# Side-chain recognition between an antibody Fv and CobE

The starting design was an antibody Fv that sat across a helix, a strand and the adjoining loops of the cobalamin biosynthesis protein CobE.

Target sequence: MTEISTAPTLVVGLGCQRGCPVSTLRALLDQALQAHQIELREIKALASIDLKREEPGLIELAEQLALPLMYFSSEQLAGYQPQLTHHSDIAFERTGCYGVAESAALALAEQLTQAPAKLLISRQKYAQATLALACAA

Starting design: VH: EVQLVQSGAEVKKPGSSVKVSCKASGYAALKLMLHWVRQAPGQGLEWIGEIMPFFGITKYNQKFKDRATLTVDKSTSTAYMELSSLRSEDTAVYYCARPRKIGSSTTLAVWGQGTLVTVSS VL: DIQMTQSPSSVSASVGDRVTITCKASQSVGDYLAWYQQKPGKSPKLLIYKLSSRQSGVPSRFSDSGSGTDFTLTISSLQPEDFATYFCQQYYSSPYTFGGGTKVEIK

Computed backbone of the complex, before any changes:
Amino acid sequence: MTEISTAPTLVVGLGCQRGCPVSTLRALLDQALQAHQIELREIKALASIDLKREEPGLIELAEQLALPLMYFSSEQLAGYQPQLTHHSDIAFERTGCYGVAESAALALAEQLTQAPAKLLISRQKYAQATLALACAA
Amino acid sequence: EVQLVQSGAEVKKPGSSVKVSCKASGYAALKLMLHWVRQAPGQGLEWIGEIMPFFGITKYNQKFKDRATLTVDKSTSTAYMELSSLRSEDTAVYYCARPRKIGSSTTLAVWGQGTLVTVSS
Amino acid sequence: DIQMTQSPSSVSASVGDRVTITCKASQSVGDYLAWYQQKPGKSPKLLIYKLSSRQSGVPSRFSDSGSGTDFTLTISSLQPEDFATYFCQQYYSSPYTFGGGTKVEIK
């Protein structure tokens, strides 16, 4: 595993079904970080879609991690469609976005750095939750 | 308990600017969305805009976009709202407000005490 | 901008009365509506948000109902400390607009 020498900005994007427990979100996060040898302290922020604003599980996760959580509209996320590794027709029907976790991660990483972002962890799914991780320099 | 403490009352002349401060104390101050709302005497409430201090990302009510500027000094956990080209109708109490929890962005559970800005010649 | 129309503008009531305040949005806001209480000279205080999510410390006599465009705040048995002005606010779409307020006064 090669250490990232420029300390890039790492952002986690999250999607979930209504009522997704915080335990599911946390388990998915911990597994994804461990599998990619990324420590929690390296994560700068969480991102999701504004349709999940006020979802208790997402709010509680942000509280547990003491990480800021940013929400994006489906219109803001639509521009990231070409960069997605997974396209879900069901997600699009429900949210207007083909990949909430990946799109939100890319969008926030680009906003924080004003630089192009790329996915470091493509979409991971566990029960009611999805996760992705993006980086930007 | 989370507290928002605002700067004191100001009297300004038309055409000038005012900069109101809002100092946050307590848990995770920089990671909570901060809103600005005003209330003219005897009137209702008007949303001015919001800032996410950790990100520096702002959104404004279009009515105020050309005159309002929201900023944060991260080293002091102090937010500022600057309103330029003041007019008499800008006389109001200006509030900062925010949610109680990090992941919540729009429910205004915590309010500053308010800052009266009076614009008169 | 979504307009929030609040009625009545005032109501005279006695301790123990049931008070109902309505708020109408010019377009659907789903359930993204909050209610605030404000006493003279004080900052607003959040009562209820996202339909029936009562802020900590708010008495159970405060409840709300509705969705979409029509919303109601109910005070089931008015107490002396409830005489105040009440505002609704939609937080569905920026700018997050408020209703004009309803003043609840002693009869």
């Amino acid at each position: 595993m090669t250490e990232i020498s420029t300390a890039p900005t790492l952002v986690v994007g999250l999607g979930c079904q209504r009522g997704c427990p915080v335990s599911t979100l946390r388990a998915l996060l911990d597994q994804a970080l461990q599998a990619h040898q990324i420590e929690l302290r390296e994560i700068k922020a969480l991102a999701s879609i504004d349709l999940k604003r006020e979802e208790p599980g997402l709010i509680e996760l942000a509280e547990q991690l003491a990480l800021p959580l940013m929400y994006f509209s489906s219109e803001q996320l639509a521009g990231y469609q070409p960069q997605l590794t997974h396209h879900s027709d069901i997600a699009f029907e429900r949210t207007g976005c083909y990949g909430v976790a990946e799109s939100a991660a890319l969008a926030l990483a680009e906003q924080l750095t004003q630089a192009p972002a790329k996915l470091l962890i493509s979409r991971q799914k566990y029960a009611q939750a999805t996760l992705a991780l993006a980086c930007a320099a | 308990e989370v507290q928002l403490v605002q700067s004191g009352a100001e009297v300004k002349k038309p055409g000038s600017s005012v900069k109101v401060s809002c100092k946050a104390s307590g848990y995770a101050a920089l990671k909570l969305m901060l809103h600005w709302v005003r209330q003219a005497p005897g009137q209702g409430l008007e949303w001015i805009g919001e800032i996410m201090p950790f990100f520096g990302i702002t959104k404004y009510n279009q009515k105020f976009k050309d005159r309002a500027t929201l900023t944060v000094d991260k080293s002091t956990s102090t937010a500022y709202m600057e309103l330029s080209s003041l007019r008499s109708e800008d006389t109001a109490v200006y509030y900062c407000a925010r949610p109680r929890k990090i992941g919540s962005s729009t429910t205004l559970a915590v309010w500053g005490q308010g800052t009266l800005v009076t614009v008169s010649s | 901008d979504i307009q929030m129309t609040q009625s009545p503008s005032s109501v005279s009531a006695s301790v123990g009365d049931r008070v109902t305040i309505t708020c109408k949005a010019s377009q659907s806001v789903g359930d993204y509506l909050a209610w605030y209480q404000q006493k003279p000279g004080k900052s607003p205080k959040l009562l209820i948000y996202k339909l029936s999510s009562r802020q900590s410390g708010v008495p159970s006599r405060f409840s709300d109902s509705g969705s979409g465009t029509d919303f109601t705040l109910t005070i089931s048995s008015l107490q002396p400390e409830d005489f105040a002005t009440y505002f609704c606010q939609q937080y569905y779409s920026s700018p997050y607009t408020f209703g004009g307020g309803t003043k609840v006064e002693i009869k």

All structures and binding outcomes described here were predictions, with no experiment behind them. Residues are numbered sequentially along each chain, not by an antibody scheme.

Heavy Met52, Phe54, Phe55 and Ile57 of CDR-H2 covered a largely nonpolar patch around target Pro68, Met70 and Leu112, while heavy Lys31 hydrogen-bonded to the backbone of target Ala66. CDR-H3 lay against target Ile59 and Glu63, with backbone hydrogen bonds to Glu63 and Tyr71. Both chains met the target loop carrying Arg53 and Glu54.

## The heavy chain along the helix and strand

In round 1, the complex bearing heavy S105P was predicted to be about as tight as that of the running best, the starting design. Ser105 had only grazed target Arg53, Glu54 and Tyr71. Proline rested against Tyr71, but neighbouring heavy Ser104 lost its hydrogen bond to target Glu54. Gain and loss may have cancelled, and serine was retained.

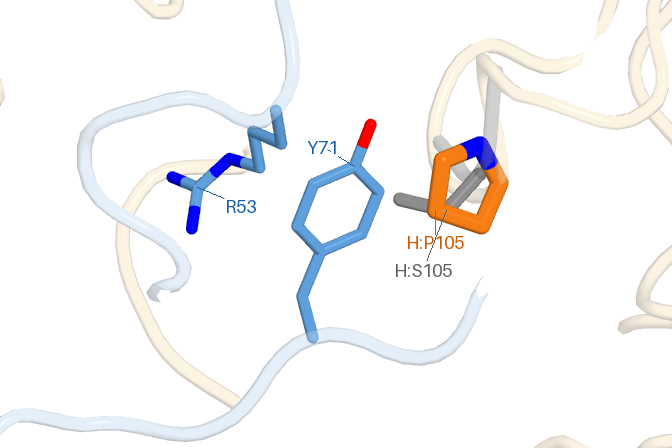
Heavy S105P, with the old side chain in gray, the new one in orange, and target Arg53 and Tyr71 in blue. Only one of the repeated predictions is pictured each time, with dashes for its possible hydrogen bonds; only those that persist from model to model count as bonds in the text.

After heavy I102P in round 2, the computed affinity was far lower. Ile102 had lain against target Glu63 and hydrogen-bonded to it through its own backbone, whereas the variant could not be placed reliably. Proline lacks an amide hydrogen and restricts the main chain, so it probably disrupted that bond or the shape of the loop.

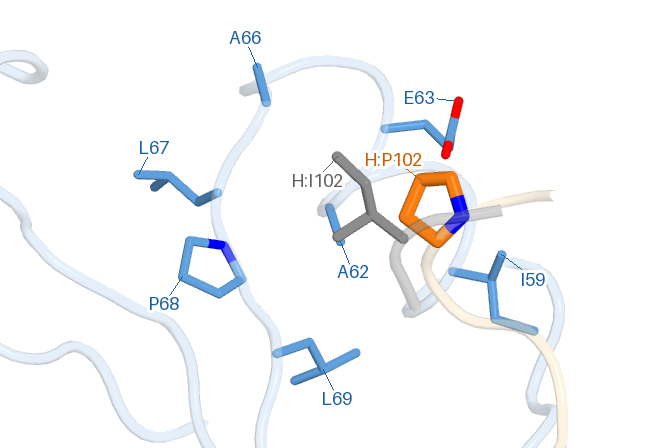
Heavy I102P, laid onto the earlier design's pose, beside target Ile59, Ala62, Glu63 and Ala66.

Round 3 assessed heavy S104R, and the modelled binder fell far short of the running best. The serine had hydrogen-bonded to target Glu54; with arginine, no dependable binding mode emerged. Losing that bond had been tolerated in round 1, which suggested that the long, charged side chain itself fitted poorly, despite the nearby acid.

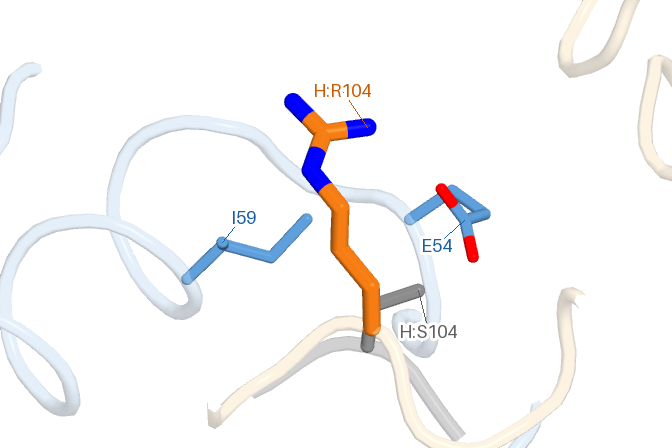
Heavy S104R with target Glu54 and Ile59.

With heavy K31R, in round 4, the binder was expected to hold the target much less avidly than the running best. Lysine had donated a hydrogen bond to the backbone of target Ala66, and the arginine variant's position on the target was uncertain. Since the charge was conserved, the site seemed to depend on lysine's reach or its compact tip.

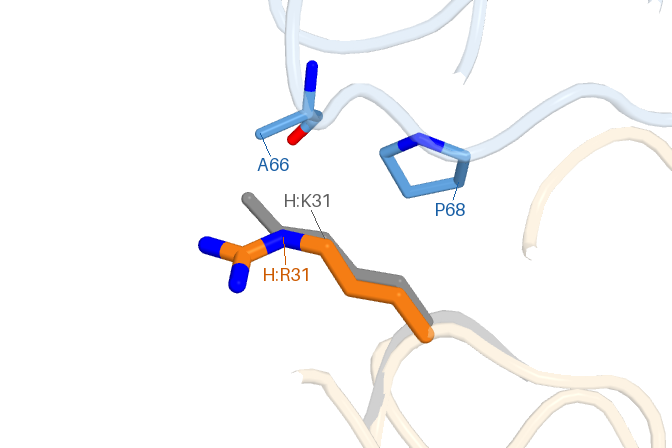
Heavy K31R with target Ala66 and Pro68.

## CDR-L2, the CDR-H3 backbone and the Pro68 patch

In round 5, light L51F appeared to leave the predicted affinity higher, and the variant became the running best. Leucine had made no lasting contact, but phenylalanine reached target Arg18, and adjacent light Lys50 gained a hydrogen bond to the backbone of target Arg53. The larger, flat side chain may have helped both by touching the target and by settling its own loop.

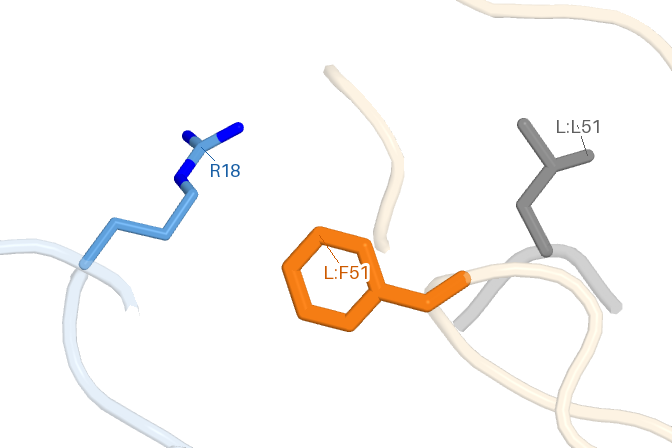
Light L51F near target Arg18, with the old binder laid onto the new pose.

Round 6 put heavy G103F on the binder, and predicted binding dropped sharply against the running best. The glycine backbone had hydrogen-bonded to target Tyr71 on the strand, while the variant found no trustworthy placement. Such a close main-chain approach probably left no room for a ring, and it may also have required backbone angles that favor glycine.

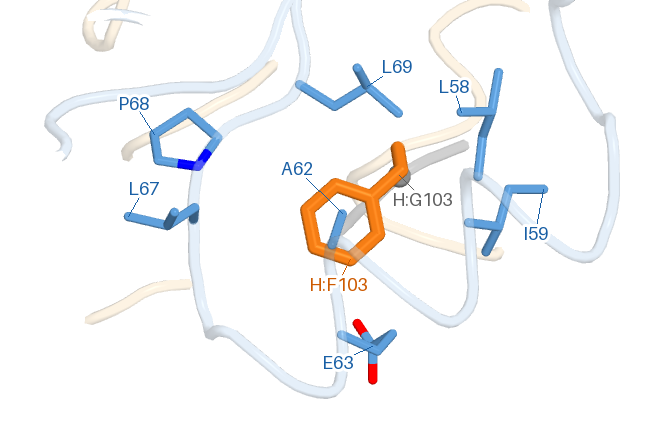
Heavy G103F, laid onto the earlier design's pose, among target Leu58, Ile59, Ala62, Glu63 and Leu69.

The modelled complex bearing heavy F54L, in round 7, was likely tighter than that of the running best, and the replacement was carried forward. Leucine touched target Pro68 as phenylalanine had. Elsewhere, heavy Ser105 gained a backbone hydrogen bond to target Glu54, and heavy Ile102 lost its packing against target Glu63. The smaller side chain perhaps preserved the nonpolar contact while letting the Fv sit a little differently.

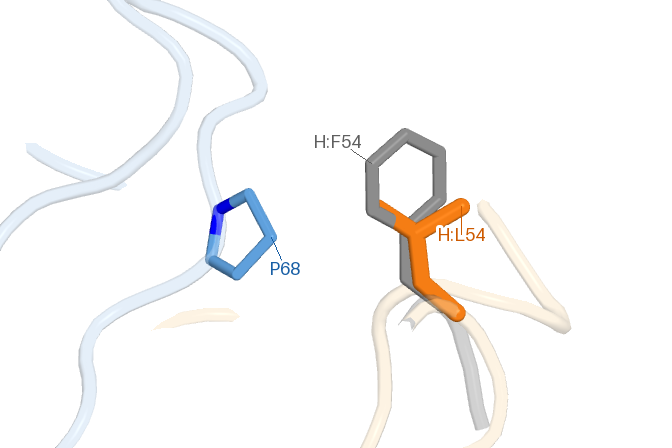
Heavy F54L with target Pro68.

## CDR-H3 at the Arg53 and Glu54 loop

After heavy S105P was tried again in round 8, now on the updated background, the predicted affinity was about the same. Proline kept the contact with target Tyr71 but gave up the serine's backbone bond to target Glu54. Heavy Ser104 also lost its bond to Glu54, and heavy Ile57 and Thr106 came away from target Met70 and Arg53, respectively. Light Tyr92 gained a backbone bond to target Arg53. The contacts did not explain why the losses cost so little, and serine stayed.

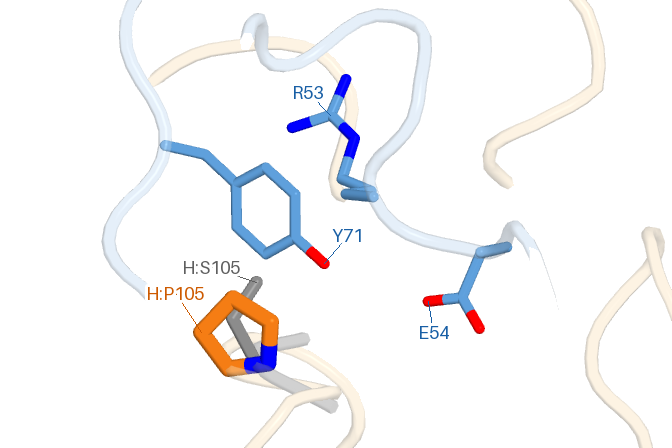
Heavy S105P with target Arg53, Glu54 and Tyr71.

Round 9 assessed heavy T107R, and the binder outperformed the running best in the prediction, taking its place. Threonine had simply leaned on target Glu54, whereas arginine formed a salt bridge with it. Light Tyr91 gained a hydrogen bond to the same glutamate, and light Tyr92 a backbone bond to target Arg53. In exchange, heavy Ser104 and Ser105 released Glu54, and heavy Thr106 left Arg53. A positive partner and a phenolic hydroxyl apparently suited the glutamate better than the serines had.

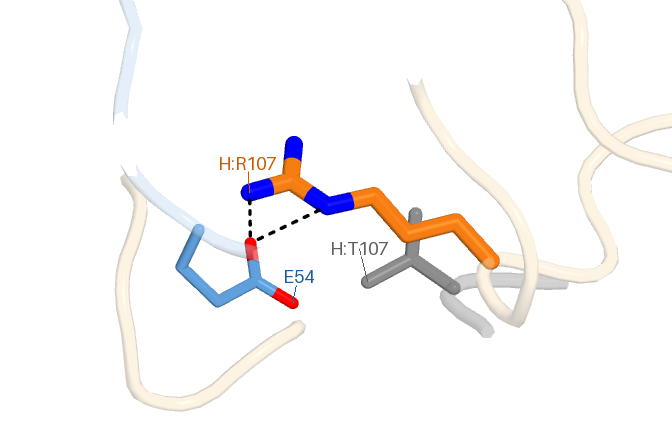
Heavy T107R with target Glu54.

## Across the heavy-chain loops

The binder with heavy L32Y, in round 10, was expected to bind more avidly than the running best, and the tyrosine was kept. Neither residue made a persistent contact with the target, so the contacts offered no explanation. An indirect effect, such as support for the neighbouring loops, was one possibility.

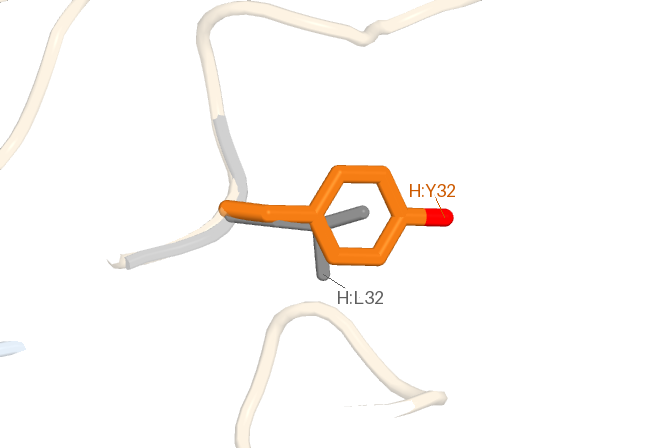
Heavy L32Y, with no target residue close enough to be drawn.

In round 11, heavy F55I seemed to leave the computed affinity lower. Phenylalanine had spanned target Ala45, Pro68 and Leu112. Isoleucine retained Leu112 and picked up Met70 but no longer covered Ala45 or Pro68, and heavy Lys31 also lost touch with target Pro68. Hydrophobicity alone appeared insufficient where a broad ring could stretch across the patch.

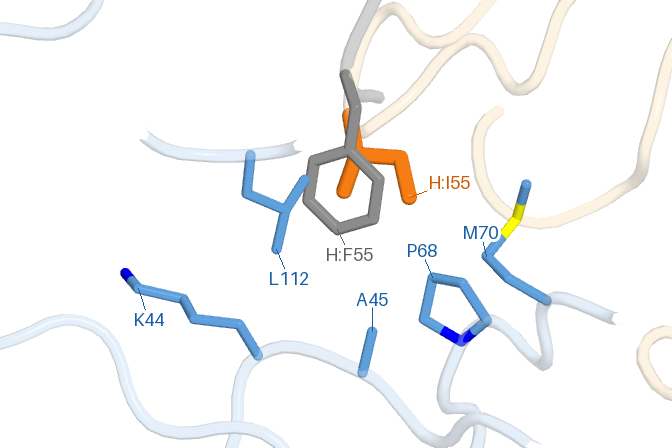
Heavy F55I with target Lys44, Ala45, Pro68, Met70 and Leu112.

Round 12 placed heavy G103W on the binder, and predicted binding fell far below that of the running best. Glycine had again supplied the backbone bond to target Tyr71, and the tryptophan variant had no well-defined position on the target. This agreed with the phenylalanine result and supported the inference that a bulky side chain could not fit here.

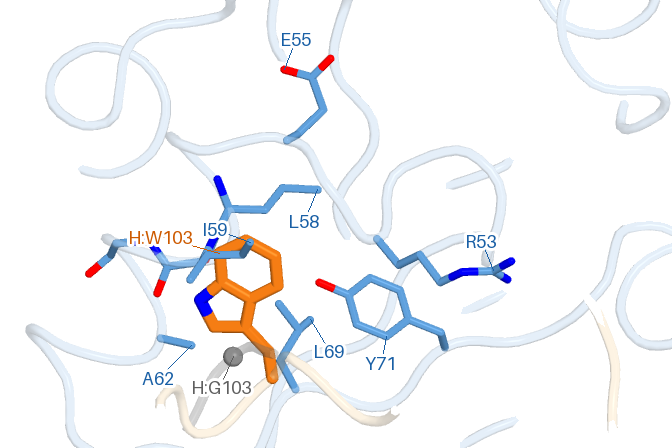
Heavy G103W, laid onto the earlier design's pose, among target Leu58, Ile59, Ala62, Leu69 and Tyr71.

## Heavy and light chains around target Glu54

The complex bearing light Y91F, in round 13, was predicted to be looser than that of the running best. Phenylalanine preserved the backbone bond to target Arg53 and the packing against target Glu54, but without a hydroxyl it lost the hydrogen bond to that glutamate. Light Phe51, which by then touched Glu54, also came away. Because the two side chains differ only by the hydroxyl, its bond was the likely source of tyrosine's advantage.

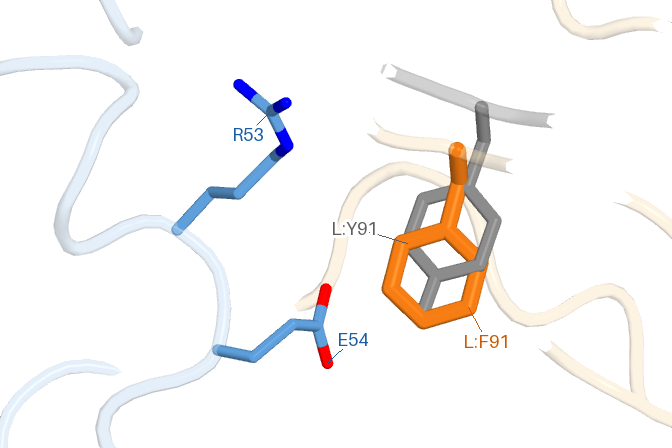
Light Y91F with target Arg53 and Glu54.

After heavy R107S in round 14, the modelled affinity was far lower. Arginine had both lain against target Glu54 and paired with its charge, whereas the serine variant yielded no reliable complex. Serine, like the earlier threonine, is short and neutral, so the position appeared to reward reach and positive charge.

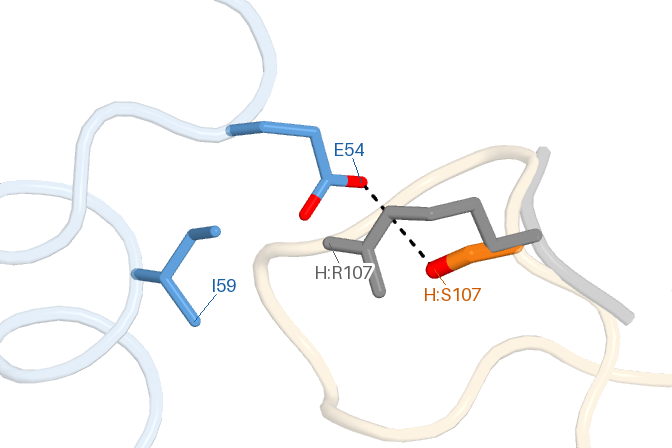
Heavy R107S with target Glu54 and Ile59.

Round 15 assessed light Y91W, and the binder was predicted to underperform the running best by a wide margin. Tryptophan kept the backbone bond to target Arg53 and pressed against both Arg53 and Glu54, yet it too lacked tyrosine's hydrogen bond to the glutamate. The contacts did not explain why it fared worse than phenylalanine, although the larger ring may have crowded the site.

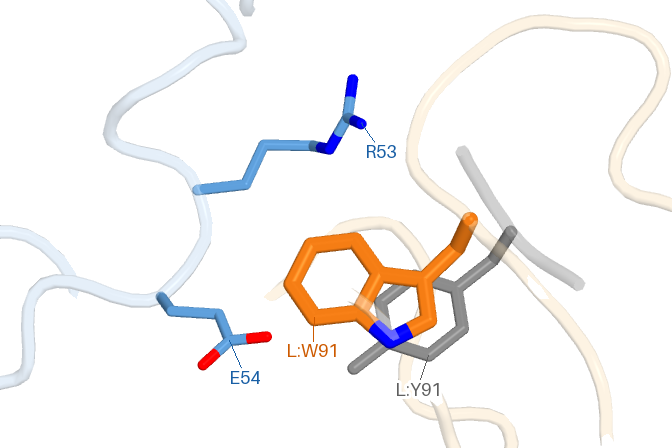
Light Y91W with target Arg53 and Glu54.

## The interface as a whole

The best design was the one from round 10, carrying heavy L32Y+F54L+T107R and light L51F. Its predicted binding ranked far above that of the start, and its interface was modelled with confidence.

Final design: VH: EVQLVQSGAEVKKPGSSVKVSCKASGYAALKYMLHWVRQAPGQGLEWIGEIMPLFGITKYNQKFKDRATLTVDKSTSTAYMELSSLRSEDTAVYYCARPRKIGSSTRLAVWGQGTLVTVSS VL: DIQMTQSPSSVSASVGDRVTITCKASQSVGDYLAWYQQKPGKSPKLLIYKFSSRQSGVPSRFSDSGSGTDFTLTISSLQPEDFATYFCQQYYSSPYTFGGGTKVEIK

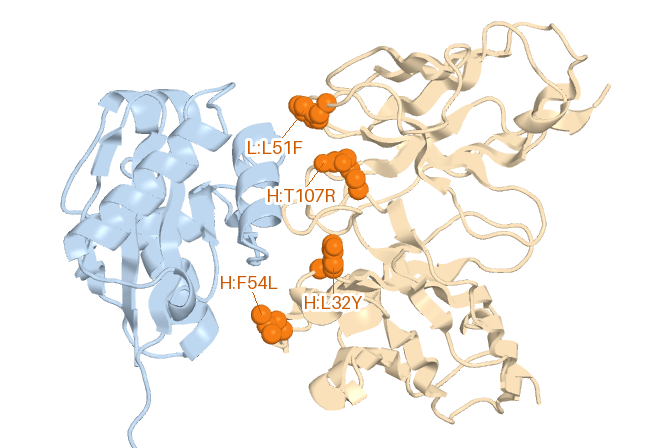
The whole final complex, with the target in pale blue, the binder in pale orange, and the side chains that differ from the start as orange spheres.

At target Glu54, the predictions favored a long, positive side chain and a hydroxyl donor, supplied by heavy Arg107 and light Tyr91. The aromatic rings of light Tyr32 and Phe51 flanked the same glutamate, while the backbones of light Tyr91 and Tyr92 held target Arg53. On the patch around target Pro68, they favored nonpolar side chains of particular shapes, with leucine at heavy 54 and a broad ring at heavy 55. Lysine was preferred at heavy 31, beside target Ala66, and tyrosine at heavy 32 despite its lack of steady contact.

Along the helix and strand, the favored arrangement was a close main-chain approach, with heavy Ile102 and Gly103 bonded to target Glu63 and Tyr71 and heavy Lys101 paired with target Glu60. Heavy 105 accepted either serine or proline. The predictions argued against proline at heavy 102, aromatic bulk at heavy 103, arginine at heavy 31 or 104, isoleucine at heavy 55, a short neutral residue at heavy 107, and rings without the hydroxyl at light 91.